# Designing a minibinder for an apicomplexan mitochondrial import inner membrane translocase subunit

Target, the translocase subunit or possibly one domain of it: MDSTADPVNVAVAELVGMADMLRRIRESCWTKCIAGVKDSRMDAGEQSCVDRCVNKFLDVHQMVGNRLQEASKNGQL

Starting binder: PSRAEVHNEVERRILRILREAGTSPEEKRAVSLAEEFLSLGGEFFEAVDRRDSRKVAEALRKLFGFLDEVDAA

Here is the predicted structure of the unmutated complex.
Amino acid sequence: MDSTADPVNVAVAELVGMADMLRRIRESCWTKCIAGVKDSRMDAGEQSCVDRCVNKFLDVHQMVGNRLQEASKNGQL
Amino acid sequence: PSRAEVHNEVERRILRILREAGTSPEEKRAVSLAEEFLSLGGEFFEAVDRRDSRKVAEALRKLFGFLDEVDAA
């Protein structure tokens, strides 16, 4: 917990969080949009639903980018 | 900005930090896994930006396969 100012540990924690959010989006969003995403093409309804799921993951990316930028400005990185 | 550009910016910031990692085997493996995760994410967002449904499905399989493999180890 402490030593949280170590830049490498901060970056690793952010990556672990991104992977965890991606797994959650898969379970809560992705699988509900598409019953079997194998080799089949997505229809228009599935594509729209998937776009919403992708936007959720992109929000996580923007949050992570903001946190890394803020840490850099504060001299923690 | 496109979705790939947002991802690539985050990737660039993270990799810049990880280049300061030490040389222990644990740190090198963590950096290698991070690079692969970010690269797979980039392929996914590029496919999404191109609206290439086949590539999106392929990129997702690679990404979740990688995450599942990491979890199993």

The structures and effects on binding described here are computed rather than measured, with each outcome reflecting how a structure prediction model judges the interface.

## Candidate 1: L18V

Swapping L18V in the binder's first helix lowers predicted affinity. L18 rests against target V8 and A11, and the shorter valine may not reach them. That explanation is tentative, because the variant cannot be placed reliably on the target.

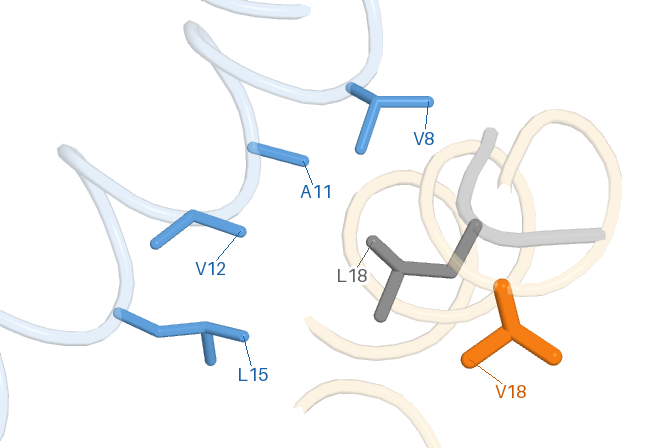
L18V overlaid on the earlier pose, with the old side chain gray, the new one orange, and target V8, A11, V12 and L15 blue. Only one of the repeated predictions is pictured each time, with dashes for its possible hydrogen bonds; only those that persist from model to model count as bonds in the text.

## Candidate 2: L63M

With L63M in the third helix, the modelled interface deteriorates. L63 sits against target L22, where a branched leucine may fit better than a flexible methionine. No dependable binding geometry emerges for the variant, so its contacts are unknown.

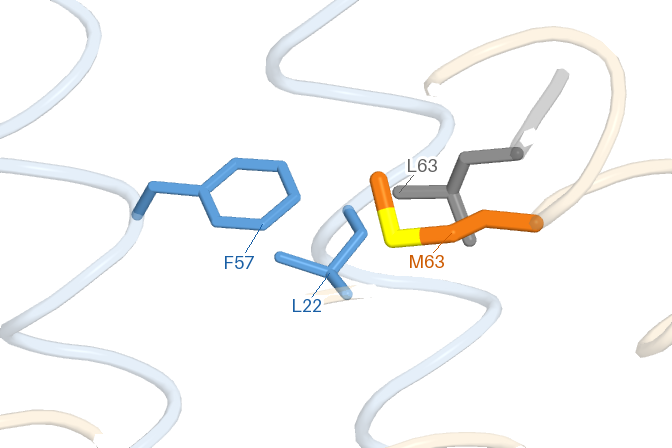
L63M beside target L22 and F57.

## Candidate 3: R3Y and D71E

Together, R3Y and D71E leave predicted affinity about the same. In the first helix, Y3 keeps arginine's contacts with target V54 and L58 but hydrogen-bonds to D51 instead of N55. In the third, E71 preserves the salt bridge to target R23 while approaching the like-charged D20. The binder also shifts, so gains and losses may cancel. The starting design is retained.

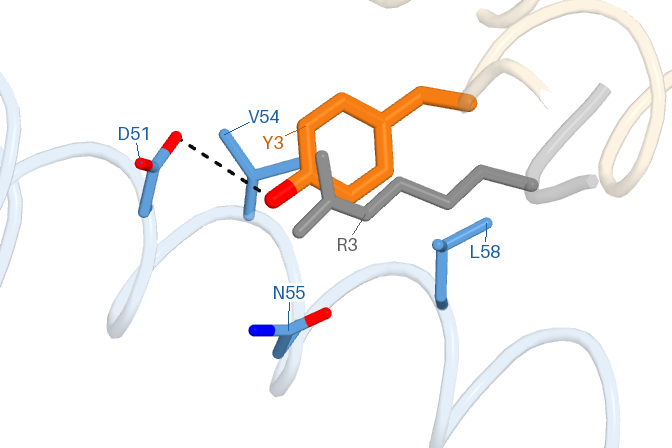
R3Y with target D51, V54, N55 and L58.

## Candidate 4: A57V

The modelled interface improves with A57V in the third helix. Alanine has no consistent partner, whereas valine meets target M42 in the new pose, suggesting that its extra methyl groups cover useful nonpolar surface. This becomes the best design so far.

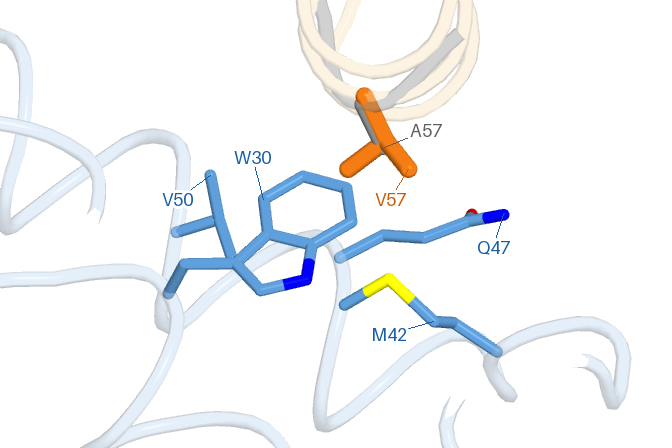
A57V near target W30, M42, Q47 and V50, with the old binder overlaid on the new pose.

## Candidate 5: S39N

Predicted affinity is lower after S39N in the second helix. Neither side chain keeps in contact with the target. Binder L18 loses its contact with target A11, but nothing at the swapped position explains the result.

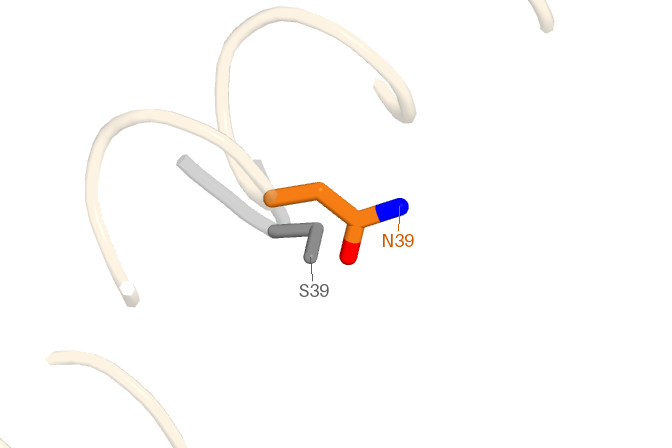
S39N, with no target residue near enough to draw.

## Candidate 6: F45S and R51E

Combining F45S in the second helix with R51E in the following loop makes the modelled interface deteriorate. Serine gives up phenylalanine's packing against target L58, and glutamate cannot reproduce arginine's salt bridge to the acidic target D51. Either loss could be responsible.

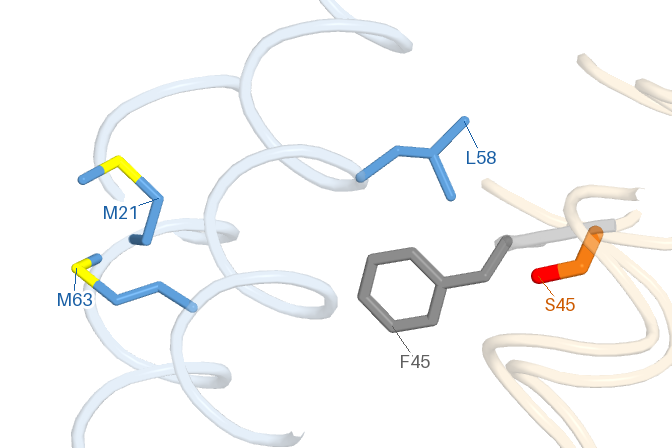
F45S with target M21, L58 and M63.

## Candidate 7: E9N and L67W

E9N and L67W together give much lower predicted affinity. Position 9, in the first helix, has no lasting target contact either way. In the third helix, L67 touches target A19 and L22, while tryptophan touches L22 and R23. Binder F37 and L38 also lose hold of target L15. The bulky ring may disturb nearby packing, though its effect is not isolated.

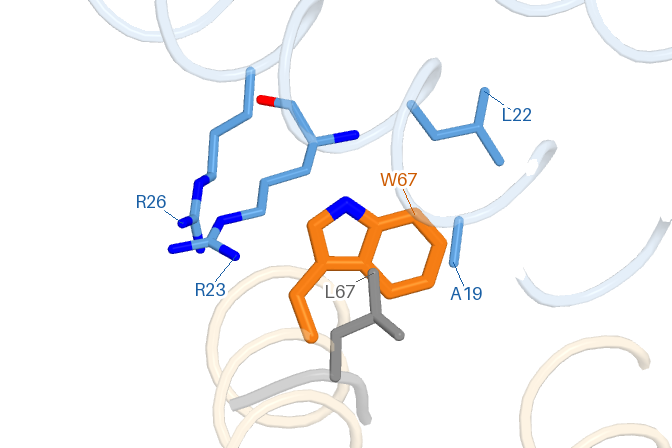
L67W among target A19, L22, R23 and R26.

## Candidate 8: G41L and F45Y

Predicted affinity is higher with G41L and F45Y, both in the second helix. Leucine reaches target M18 and L22, where glycine has no stable contact, and tyrosine keeps phenylalanine's contact with target L58. Binder R13 also gains a salt bridge to target E14. Added hydrophobic packing is a plausible cause, but neither swap can take sole credit. Both join A57V in the best design so far.

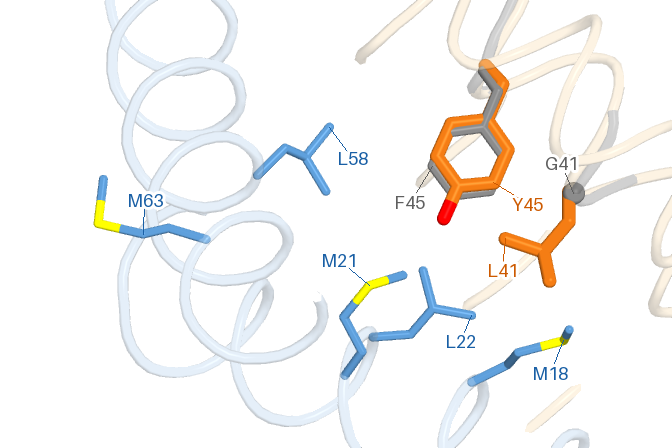
G41L and F45Y with target M18, M21, L22, L58 and M63.

## Candidate 9: V56L

V56L, in the third helix, improves the modelled interface. Valine only grazes target V50, D51 and V54, while leucine settles against them. One more carbon appears to close a gap, outweighing binder Y45's lost contact with target L58. The swap is carried forward.

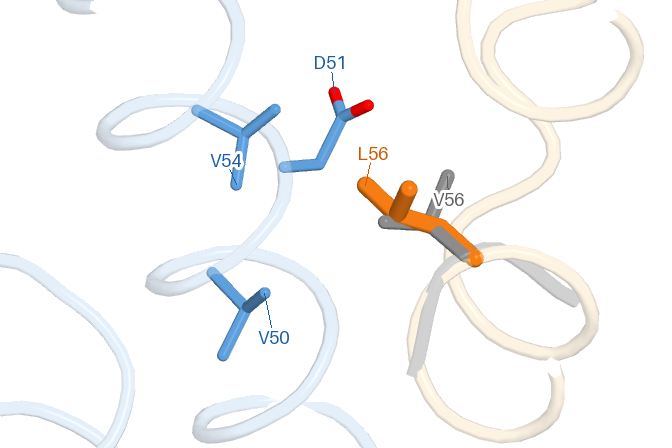
V56L facing target V50, D51 and V54.

## Candidate 10: L41Y

After L41Y, predicted affinity is essentially unchanged. Tyrosine keeps leucine's contacts with target M18 and L22, adds M21, and hydrogen-bonds to the M18 backbone. Extra contacts need not help, perhaps because burying a hydroxyl costs it interactions with water. Leucine stays.

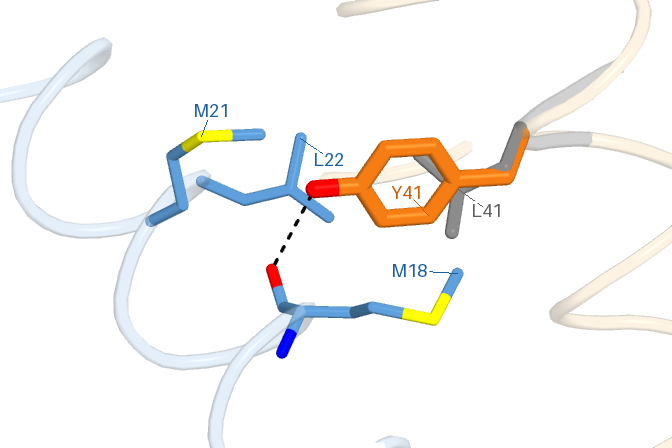
L41Y beside target M18, M21 and L22.

## Candidate 11: F64Q

The modelled interface deteriorates sharply with F64Q in the third helix. Phenylalanine spans target L22, R26 and W30, but glutamine retains only R26, and some packing elsewhere is lost too. A flexible, polar amide seems a poor substitute for a broad nonpolar ring on this surface.

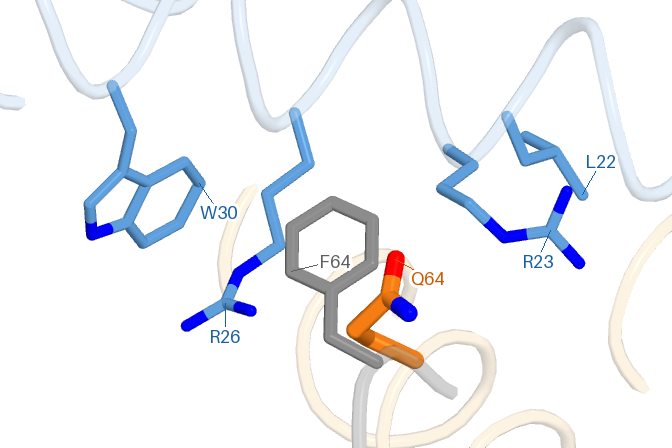
F64Q with target L22, R23, R26 and W30.

## Candidate 12: L41V

L41V makes little difference to predicted affinity. The shorter valine only brushes target M18 and L22, which leucine packs against, while binder H7 picks up target M18 and binder F44 picks up target I25. These contacts may compensate, or close packing at position 41 may be dispensable. The best design so far keeps leucine.

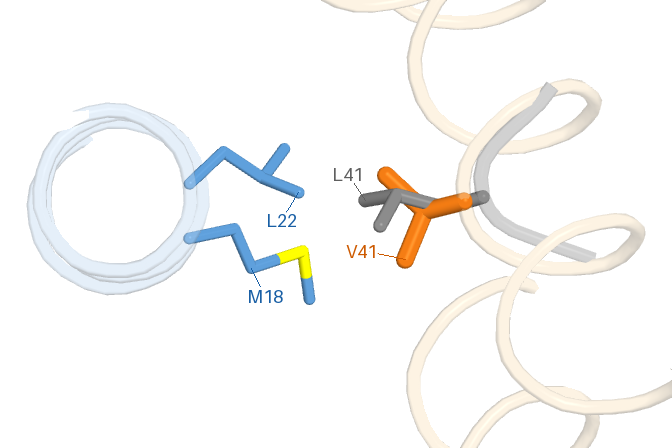
L41V next to target M18 and L22.

## Candidate 13: V48L

With V48L in the second helix, the modelled interface is about as good as before. The side chain trades target L58 for V54, while binder L56 loses its own contact with that valine. Packing appears to be redistributed without net gain, and the swap is not kept.

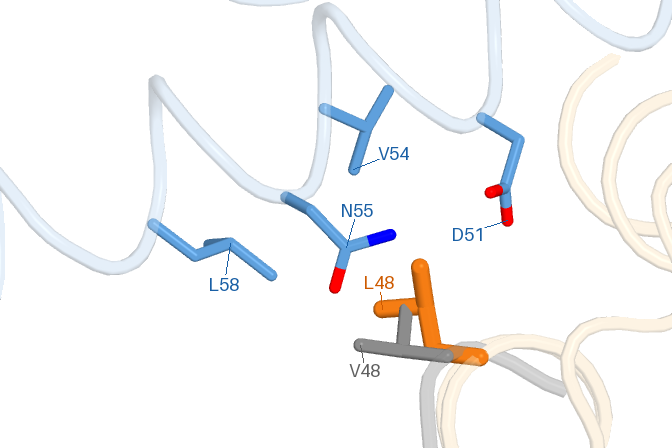
V48L near target D51, V54, N55 and L58.

## Candidate 14: L60E

Predicted affinity is far lower with L60E in the third helix. Leucine lies against target I25 and W30. Glutamate keeps W30 and forms a salt bridge to target R26, but the binder moves, and its R3 and R13 lose their salt bridges to target D59 and E14, respectively. The new ion pair probably cannot repay the cost of putting a charge in a hydrophobic site.

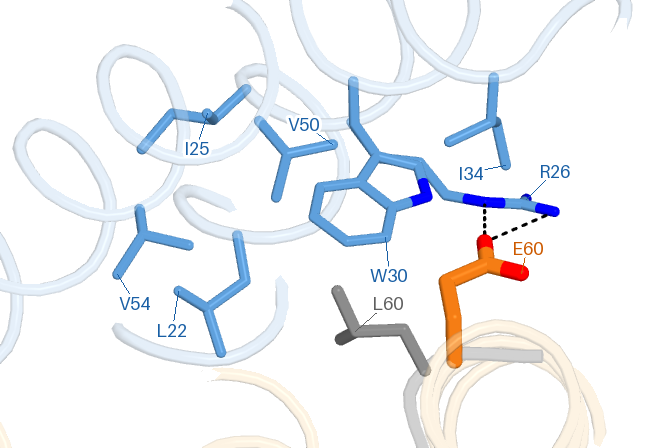
L60E amid target L22, I25, R26, W30, I34, V50 and V54.

## Candidate 15: L56K

L56K causes a large deterioration in the modelled interface. Leucine's packing against target V50, D51 and V54 gives way to a salt bridge with D51 and a hydrogen bond to N55. Binder R51 loses those same two partners, so lysine appears to displace existing interactions while sacrificing hydrophobic contact.

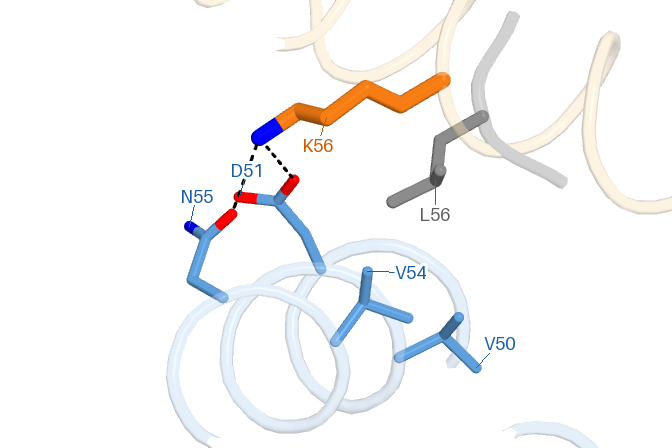
L56K with target V50, D51, V54 and N55.

## Candidate 16: F64H

The swap F64H lowers predicted affinity. Histidine keeps phenylalanine's contacts with target L22, R26 and W30 and adds a hydrogen bond to the L22 backbone. The loss is milder than with glutamine, suggesting that ring shape helps here but nonpolar character matters too.

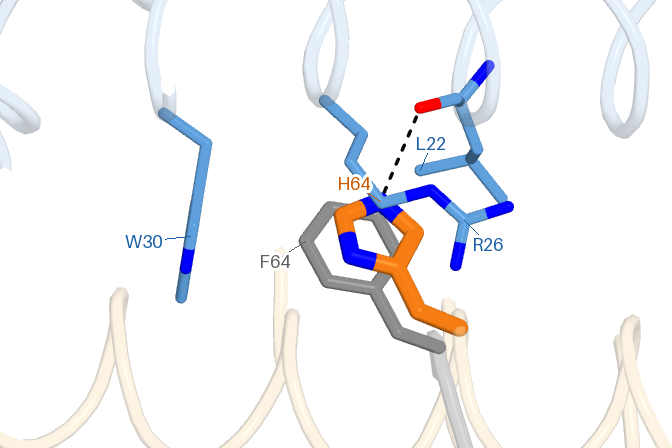
F64H against target L22, R26 and W30.

## Candidate 17: V57W and L67M

When V57W and L67M enter the third helix together, the modelled interface deteriorates. In the best design so far, V57 touches target W30, Q47 and V50, and tryptophan loses V50. Methionine keeps L67's contacts with target A19 and L22 and adds R23. An oversized ring or a more flexible chain could be the cause, and neither swap is kept.

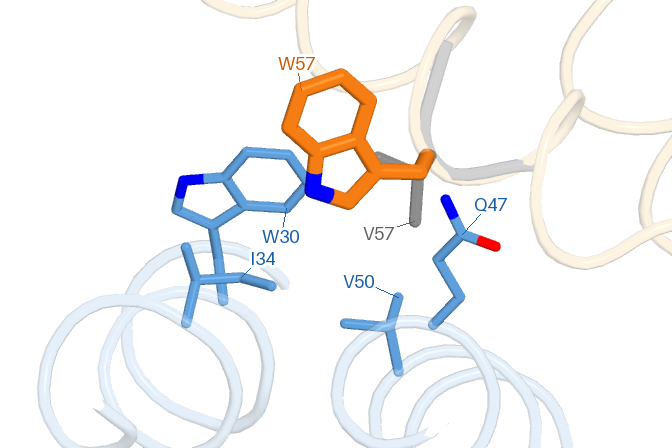
V57W near target W30, I34, Q47 and V50.

## The final design and what the target wants

Candidate 9 is the best overall. It carries G41L, F45Y, V56L and A57V, and its predicted affinity is much higher than the starting design's, with a confidently modelled interface.

Final binder: PSRAEVHNEVERRILRILREAGTSPEEKRAVSLAEEFLSLLGEFYEAVDRRDSRKLVEALRKLFGFLDEVDAA

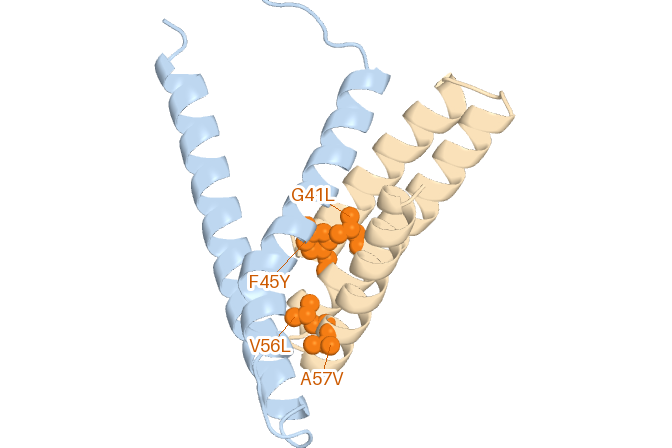
The final complex, with the target pale blue, the binder pale orange, and side chains that differ from the start as orange spheres.

The predictions favor hydrophobic coverage of the target's helices. The clearest preferences lie in the binder's third helix: leucine at 56 against target V50 and V54, leucine at 60 against target I25 and W30, and phenylalanine at 64 across target L22, R26 and W30. Valine at 57 and leucine at 63 are also favored, while support for leucine at 67 comes only from paired swaps.

In the second helix, binder F37, L38 and L41 cover the patch around target L15, M18 and L22, and binder F44 and V48 meet target L58. There is more latitude here: position 41 accepts leucine, valine or tyrosine, and 48 accepts valine or leucine. Complementary charges accompany this packing, with binder R3, R13, R51, D68 and D71 pairing with target D59, E14, D51, R26 and R23, respectively, though none is tested alone.

The predictions argue against charges at binder positions 56 and 60, polar side chains at 64 and, less certainly, tryptophan at 57 or 67. They favor keeping well-fitted nonpolar contacts over trading them for a new hydrogen bond or salt bridge.